A binder for this site on the CBS domain-containing protein from Chloroflexota faced a mixed chemical problem. The exposed edge of a strand offered backbone hydrogen bonds, hydrophobic side chains lay beside it, and acidic and basic residues were scattered around both. Covering such a surface displaces water, which pays off for nonpolar groups but is costly for polar groups left without a partner.

Target sequence: MKLRDFLKIKSQTLITIGPKETVSAAIQKLVDNNIGALPVCNEEGTLLGIVSERDLLKECFQHCSAVGITKVQDVMTKHVAMGFPEDDLDYVVSVMKQKRIRHLPIVVDQKVKGIVSIRDIVDIQLEETKAQIRYIGLLPRRTGIEKRRLV

Starting minibinder, 66 residues: QPRRRGVEVVLEERDENGEPREVVYNYDPEFDMVARYDRPPNGKGREMQLIPVEDAPPEVRRAIAQ

Here is the predicted structure of the unmutated complex.
């Protein structure tokens, strides 16, 4: 499966944040959209960084009273691995494991097109496995054979 | 739409193995930083690094100053 195919399956609205927005605004976007990371972009969609739920949690722990004034640019990751739509998911997983990252922005011509997480990849691979089991279960059966569901 | 005074410079650089690659430097005047986009020749390991203007190559700094 290519990353472009993953983006179609997710059918997910891309949620981003600006570098001069506050940490509290970033937290609100993560909570409101139930997502774990935000690409940090300028007005043209050019990637400038990434900020994760984990990064923001650390910032809140250290400087809780300042989350309303601290800017995303001051806490974001500024050295960011990128995915390309033609990349295979297996390659993407290997890069994410090697670099110990949980989120990878998908970028074309410096513009963010999407974001993938390890959890998203696992969820899609699990659904593919469940679909294969259901297809096998549609074949003609003799009595006494019970379907098994993988979890 | 306001015209952007942004700058894009494409340079050829060598990696740690001496292999050539294209690197794109993108300057955003509103953010006042340079985004460096790495294009390895095999198409793998693409990265972006945000750097201060003073850390950009001389060609990029000259283009920004124009």
């Amino acid at each position: 499966m290519k990353l472009r195919d993953f983006l179609k399956i997710k059918s997910q609205t891309l949620i981003t944040i600006g570098p001069k927005e506050t940490v509290s605004a970033a937290i609100q976007k993560l909570v409101d959209n139930n997502i774990g990371a935000l690409p940090v972009c300028n007005e043209e969609g050019t990637l400038l960084g990434i900020v994760s739920e984990r990064d923001l949690l650390k910032e809140c722990f250290q400087h809780c009273s300042a989350v309303g004034i601290t800017k995303v640019q001051d806490v974001m990751t500024k050295h960011v691995a990128m995915g390309f739509p033609e990349d295979d998911l297996d390659y993407v997983v290997s890069v994410m494991k090697q670099k110990r990252i949980r989120h990878l922005p998908i970028v074309v011509d410096q513009k963010v097109k999407g974001i993938v997480s390890i959890r998203d990849i696992v969820d899609i691979q699990l659904e593919e496995t469940k679909a294969q089991i259901r297809y096998i279960g549609l074949l003609p059966r003799r009595t006494g054979i019970e379907k098994r569901r993988l979890v | 739409q306001p015209r952007r005074r942004g700058v894009e410079v494409v340079l050829e650089e060598r990696d740690e193995n001496g292999e050539p690659r294209e690197v794109v430097y993108n300057y955003d005047p509103e953010f006042d930083m340079v985004a460096r986009y790495d294009r390895p020749p095999n198409g793998k390991g693409r990265e972006m690094q945000l750097i201060p203007v003073e850390d950009a190559p001389p060609e990029v700094r000259r283009a920004i100053a124009q």

All structures and binding outcomes described here were computed, and none was measured.

In the starting model, the binder's fourth strand and the loop before it paired with the backbone of target Lys78, Val80 and Met82. Each design was made from the best one so far, called the reference, and compared with it. The starting minibinder was the first reference.

## Design 1: Leu50

Proline was put in place of binder Leu50, a fourth-strand residue that lay against target Lys78 and shared a backbone hydrogen bond with it. In the prediction, the change appeared highly detrimental to binding and was dropped. The binder could no longer be placed reliably on the target. Proline lacks an amide hydrogen and restricts the backbone, so it probably disrupted the strand pairing.

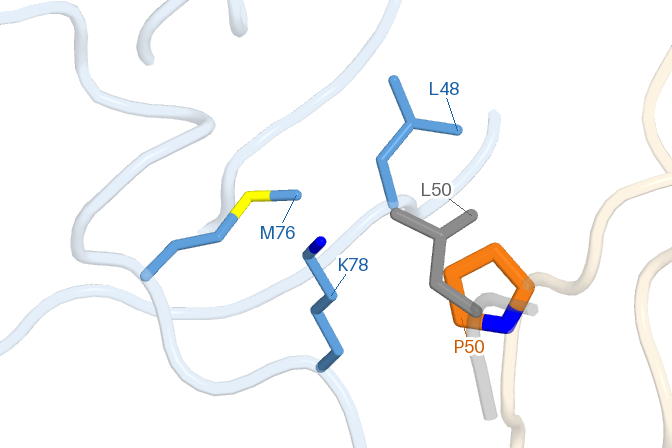
Proline (orange) in place of binder Leu50 (gray), with target Leu48, Met76 and Lys78 in blue. Dashes in these pictures mark polar contacts in a single prediction; some don't hold up in repeat predictions, and the text doesn't count them.

## Design 2: Leu50

Next came phenylalanine in place of the same Leu50, beside target Lys78. When this change was modeled, the complex was strongly destabilized, and leucine stayed. No dependable arrangement of the two proteins emerged. Phenylalanine can make the same backbone bonds as leucine, which suggests that its large, rigid ring was the difficulty.

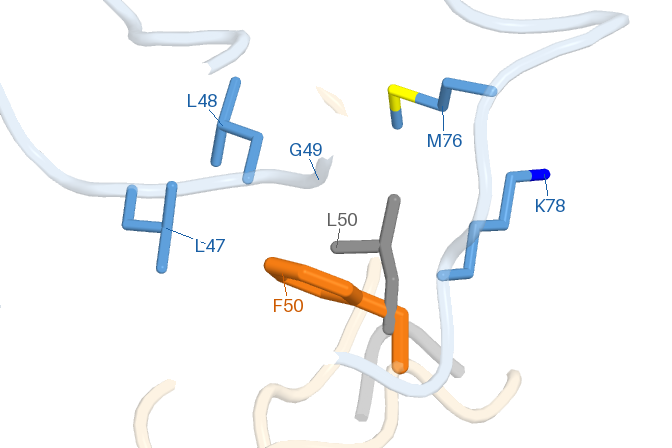
Phenylalanine in place of binder Leu50, with target Leu47, Leu48, Gly49, Met76 and Lys78.

## Design 3: Glu47 and Leu50

This design combined phenylalanine in place of Leu50 with glutamine in place of Glu47. Also on the binder's fourth strand, Glu47 rested on target His79, hydrogen-bonded to it and formed a salt bridge with target Lys99. Computationally, the binder carrying both changes bound very unfavorably compared with the reference, and neither was kept. Its position on the target was uncertain. Glutamine did not rescue the phenylalanine, but its own effect could not be separated out.

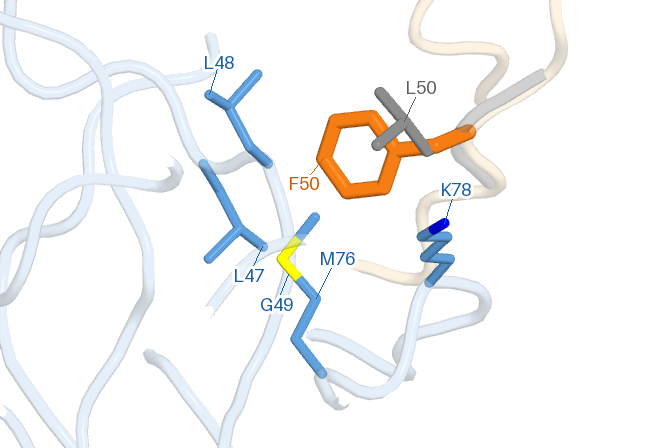
Phenylalanine in place of binder Leu50, overlaid on the earlier design's pose, with target Leu47, Leu48, Gly49, Met76 and Lys78.

## Design 4: Arg46

Valine went in place of binder Arg46, a loop residue that bonded backbone to backbone with target Met82, leaned on Phe84 and formed a salt bridge with Asp87. Predicted binding after the change was worse than that of the reference, so arginine remained. Valine kept the backbone bond and touched Met82 and Phe84, while binder Asn26 gained a hydrogen bond to target Gln110. It may be that valine gave up the salt bridge while adding awkward branching next to the loop's backbone.

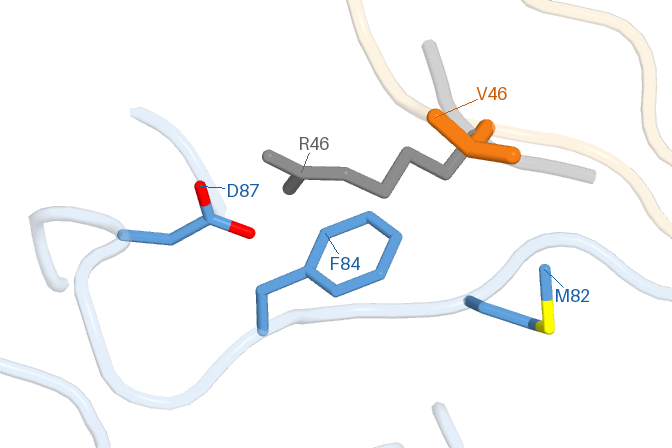
Valine in place of binder Arg46, with target Met82, Phe84 and Asp87.

## Design 5: Arg4 and Tyr37

The binder received tryptophan in place of Arg4, a loop residue with no lasting target contact, and leucine in place of Tyr37. From the third strand, Tyr37 touched target Met82 and Gln110 and hydrogen-bonded to the backbone of target Leu47. With these changes, the complex was expected to form less readily, and the reference stood. The model gave no trustworthy contacts. Loss of the aromatic ring was a plausible cause, although neither change was tested alone.

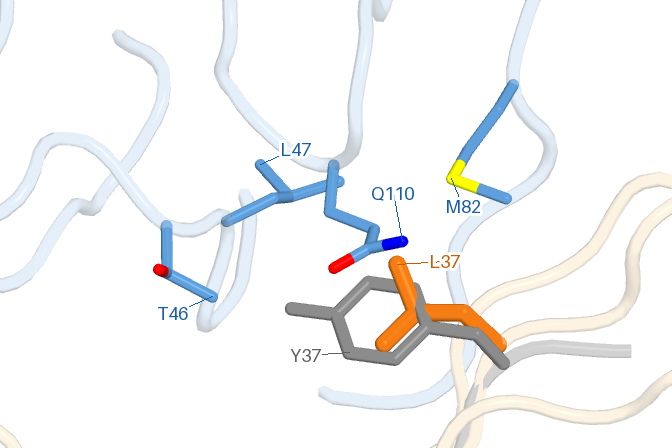
Leucine in place of binder Tyr37, with target Thr46, Leu47, Met82 and Gln110.

## Design 6: Met48

Leucine was tried in place of binder Met48, a fourth-strand residue that nestled among target Leu47, Leu48, Val80 and Met82 and paired with the Val80 backbone. As a result, much of the predicted affinity was lost, and methionine was retained. The binder found no well-defined position. Both side chains are hydrophobic and similar in size, so shape probably mattered: slender, flexible methionine can fit where a forked leucine cannot.

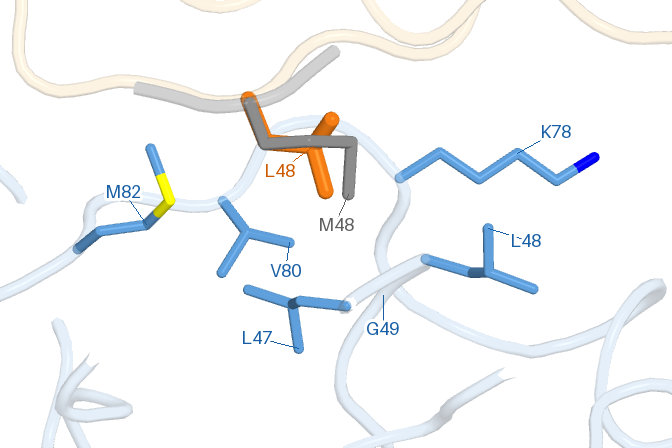
Leucine in place of binder Met48, with target Leu47, Leu48, Gly49, Lys78, Val80 and Met82.

## Design 7: Asp28 and Arg46

Serine in place of binder Asp28, which hydrogen-bonded from the second strand to target Asn42, was paired with methionine in place of Arg46, the partner of target Asp87. Together they appeared inconsequential for predicted binding and were not adopted. Serine only grazed Asn42, while methionine kept the backbone bond to target Met82 and lay against Met82 and Phe84. Either the lost polar contacts were worth little, or the new nonpolar contact offset them.

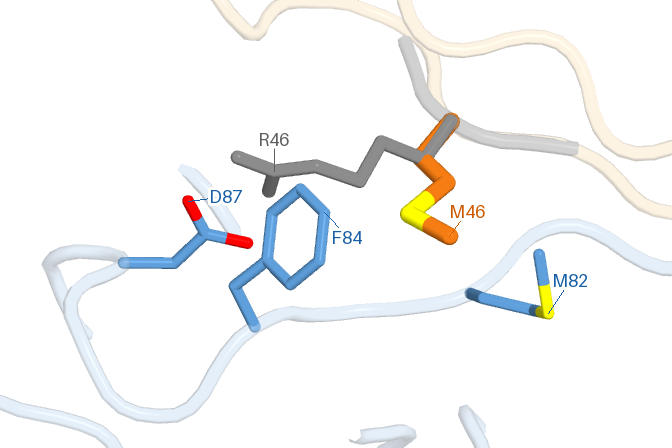
Methionine in place of binder Arg46, with target Met82, Phe84 and Asp87.

## Design 8: Asn26

Aspartate was put in place of binder Asn26, a second-strand residue that just brushed target Thr46. When this was modeled, the complex was destabilized, so asparagine stayed. No reliable placement was found, and the faint original contact did not explain the result. One possibility is that a charge partly shielded from water cost more than a neutral amide.

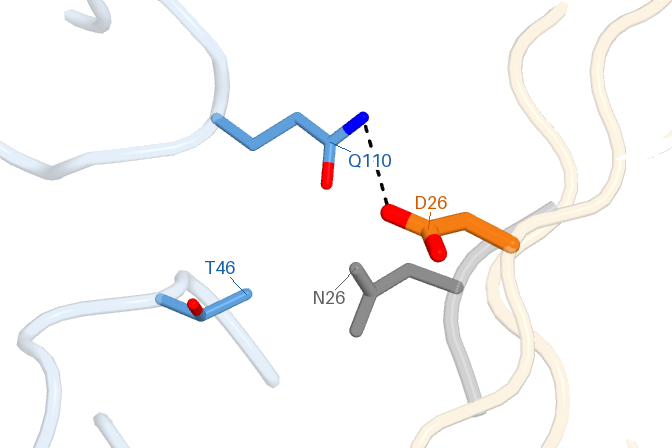
Aspartate in place of binder Asn26, with target Thr46 and Gln110.

## Design 9: Phe31 and Glu47

Here the binder had valine in place of Phe31, whose ring reached from a loop to target Pro19, Leu48, Gln73 and Met76, and proline in place of Glu47, the partner of target His79 and Lys99. Computationally, it bound far less favorably than the reference and was set aside. Its docking was too uncertain to interpret. Valine would cover less surface, and proline would remove a charge and could distort the strand, so either might have been responsible.

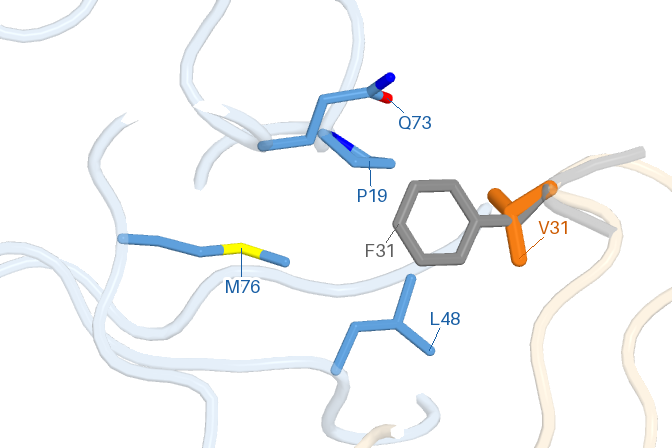
Valine in place of binder Phe31, overlaid on the earlier design's pose, with target Pro19, Leu48, Gln73 and Met76.

## Design 10: Glu47

Lysine in place of binder Glu47 reversed the charge facing target His79 and Lys99. Modeled binding was far worse than that of the reference, and glutamate was kept. No convincing bound structure resulted. The likely reason was that attraction to Lys99 had turned into repulsion.

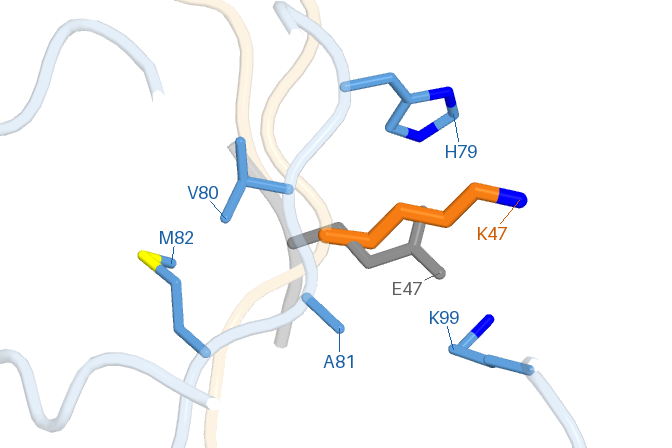
Lysine in place of binder Glu47, overlaid on the earlier design's pose, with target His79, Val80, Ala81, Met82 and Lys99.

## Design 11: Gln49

Glutamate went in place of binder Gln49, which rested on target His79 from the fourth strand. With this change, the complex was predicted to form about as readily, leaving the reference as it was. Glutamate lay on His79 too, and binder Val24 came into contact with target Gln110. The near-identical shapes of the two side chains apparently mattered more than their difference in charge.

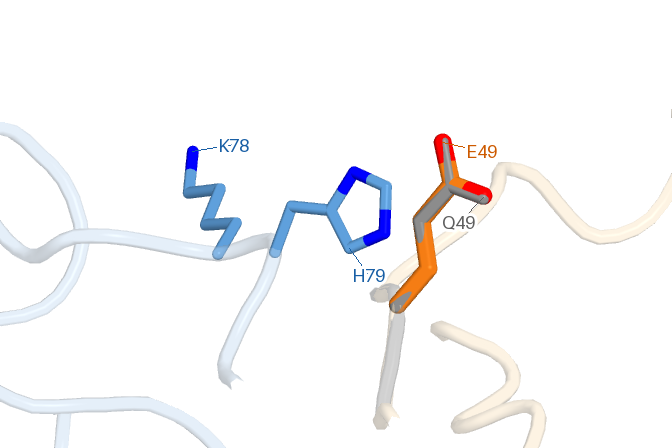
Glutamate in place of binder Gln49, with target Lys78 and His79.

## Design 12: Arg46

Alanine was put in place of binder Arg46, the loop residue engaging target Met82, Phe84 and Asp87. As a result, predicted affinity was gained, and this design became the reference. The Asp87 salt bridge disappeared, but alanine preserved the Met82 backbone bond and the Phe84 contact. Binder Arg39 now lay on Phe84 and formed a salt bridge with target Glu86, and binder Val24 met target Gln110. A small side chain may have made room for Arg39, which gained no such contacts with valine or methionine at position 46.

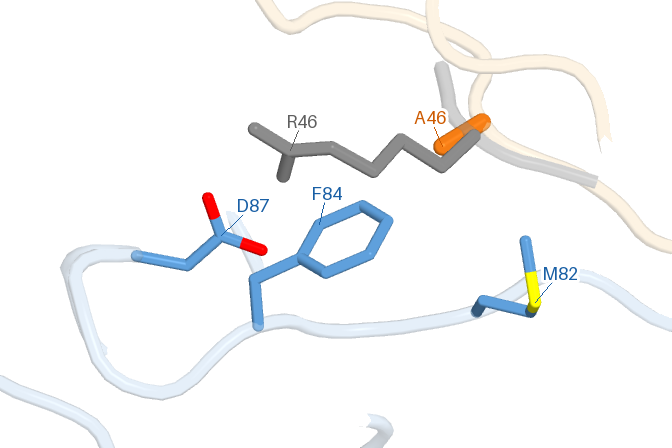
Alanine in place of binder Arg46, with target Met82, Phe84 and Asp87.

## Design 13: Glu8

The binder, now carrying Ala46, received arginine in place of Glu8, a first-strand residue that scarcely reached target Gln110. The change appeared beneficial to computed binding and joined the reference. Arg8 hydrogen-bonded to Gln110, probably helped by its longer reach and by donor groups that suit an amide oxygen.

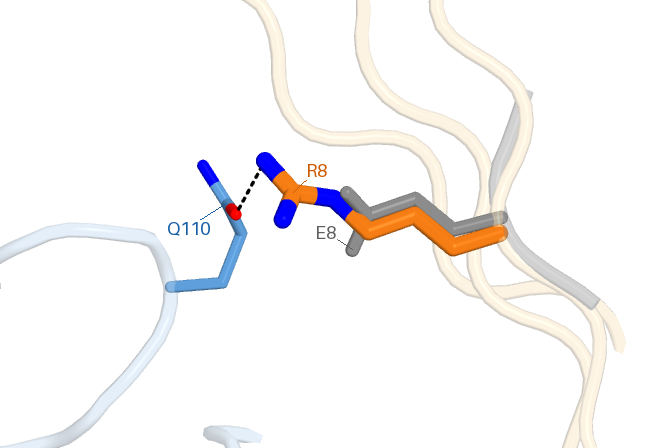
Arginine in place of binder Glu8, with target Gln110.

## Design 14: Val24 and Glu30

Isoleucine in place of binder Val24, which touched target Gln110 from the second strand, accompanied aspartate in place of Glu30, a loop residue whose backbone hydrogen-bonded to target Lys20. When they were modeled, the complex was essentially unaffected, and neither was carried forward. Both contacts persisted, although binder Tyr37 lost a contact it had by then with target Thr46. Such tolerance was plausible, since both changes were conservative and a backbone bond needs no particular side chain.

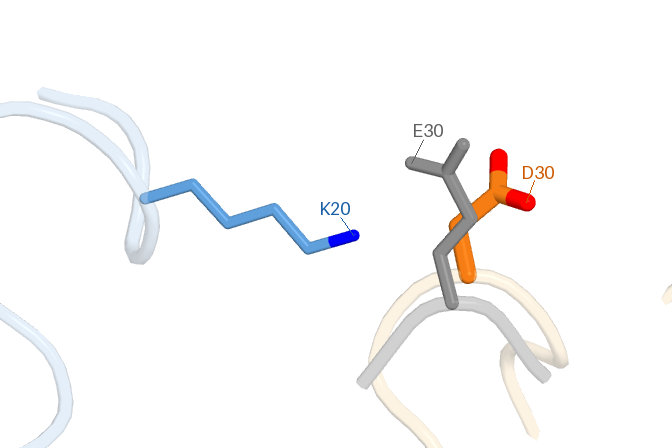
Aspartate in place of binder Glu30, with target Lys20.

## Design 15: Tyr37 and Leu50

This binder had phenylalanine in place of Tyr37 and isoleucine in place of Leu50. In the reference, Tyr37 covered target Thr46, Leu47, Met82 and Gln110 and bonded to the Leu47 backbone, while Leu50 touched target Leu48 and Lys78. Computationally, the design bound favorably compared with the reference and replaced it.

Phe37 covered the same residues without the hydrogen bond, Ile50 kept leucine's contacts and backbone pairing, and binder Asp28 regained its bond to target Asn42, which had lapsed along the way. The tyrosine hydroxyl may not have repaid the cost of leaving water, and isoleucine generally favors strands, but the gain could be credited only to the pair.

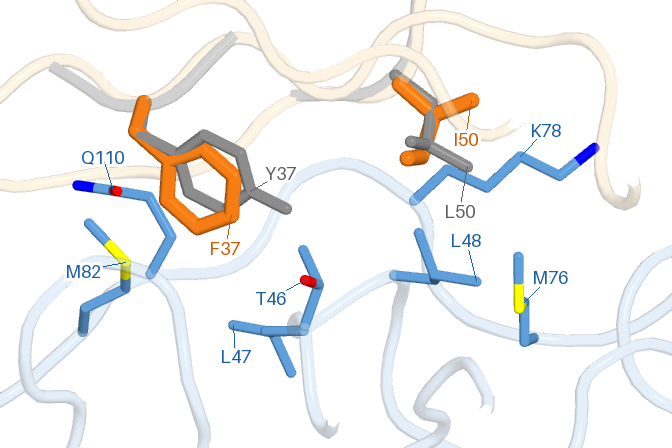
Phenylalanine in place of binder Tyr37 and isoleucine in place of Leu50, with target Thr46, Leu47, Leu48, Met76, Lys78, Met82 and Gln110.

## Design 16: Glu47 and Gln49

Arginine went in place of binder Glu47 and tryptophan in place of Gln49. Both old residues touched target His79, and Glu47 also paired with target Lys99. Predicted binding was much worse than that of the reference, and the changes were discarded. Trp49 still lay on His79, but Arg47 lost both partners and only skimmed target Val80, Ala81 and Met82. Charge reversal was the likelier cause, given the earlier lysine result, though tryptophan may have contributed.

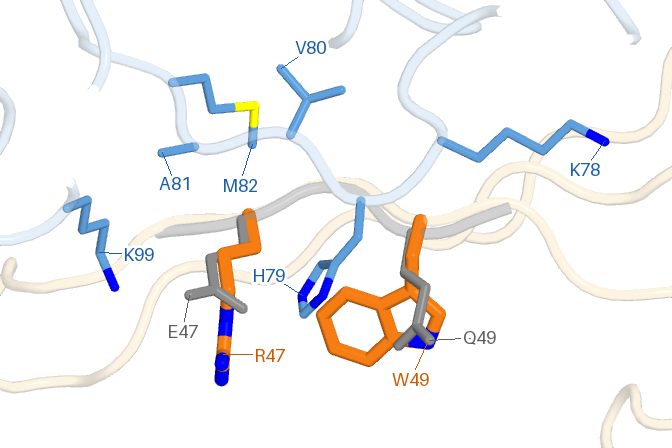
Arginine in place of binder Glu47 and tryptophan in place of Gln49, with target Lys78, His79, Val80, Ala81, Met82 and Lys99.

## Design 17: Ala46

Arginine was put back in place of binder Ala46, which bonded to the backbone of target Met82 and touched Phe84. With this change, the complex was expected to form far less readily, so alanine stayed. Arginine kept those contacts and restored the salt bridge to target Asp87, but binder Gly45 lost its backbone hydrogen bond to target Tyr91. The long side chain may have displaced the loop, at a cost greater than the salt bridge was worth.

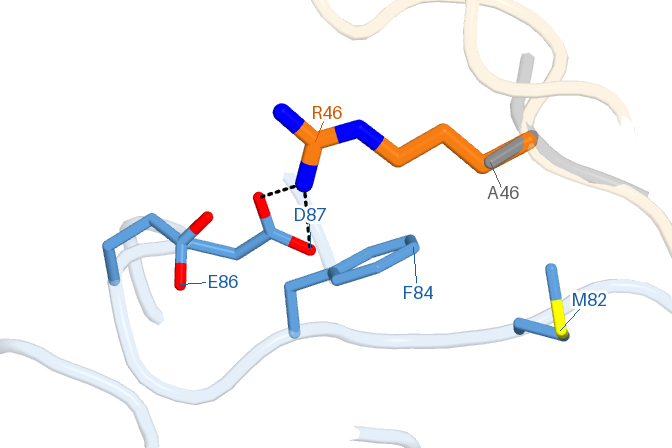
Arginine in place of binder Ala46, with target Met82, Phe84, Glu86 and Asp87.

## What the predictions favored

Design 15 was the best overall, with a confidently modeled interface and far better predicted binding than the starting minibinder. It carried Arg8, Phe37, Ala46 and Ile50.

Final sequence: QPRRRGVRVVLEERDENGEPREVVYNYDPEFDMVARFDRPPNGKGAEMQIIPVEDAPPEVRRAIAQ

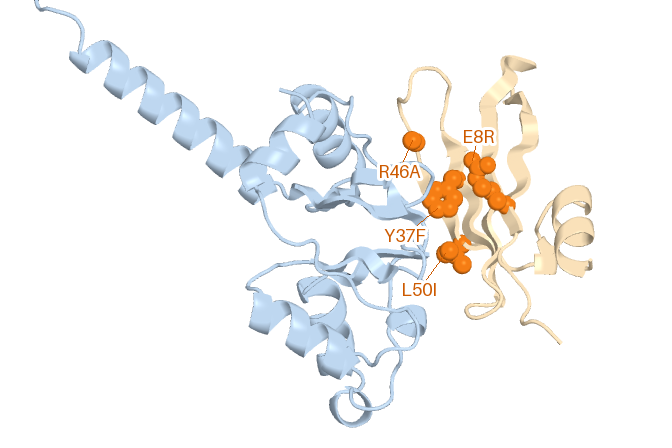
The final complex, with the target in pale blue, the binder in pale orange and the side chains that differ from the start as orange spheres.

The predictions favored a binder whose positions 46, 48 and 50 paired with the backbone of target Met82, Val80 and Lys78. Along that stretch, they preferred a small alanine at 46, glutamate at 47 facing target His79 and Lys99, flexible methionine at 48 in the hydrophobic patch, and a medium-sized aliphatic residue at 50. Position 49 accepted glutamine or glutamate.

Around this core, the best model had aromatic rings at binder positions 31 and 37, Arg8 reaching target Gln110, and Arg39 meeting target Phe84 and Glu86. The evidence for the rings was less direct, as neither was changed alone.

The predictions argued against proline in the binder's pairing strand, positive charge at 47, leucine at 48, phenylalanine at 50, aspartate at 26, and valine or arginine at 46, even though arginine there offered a salt bridge.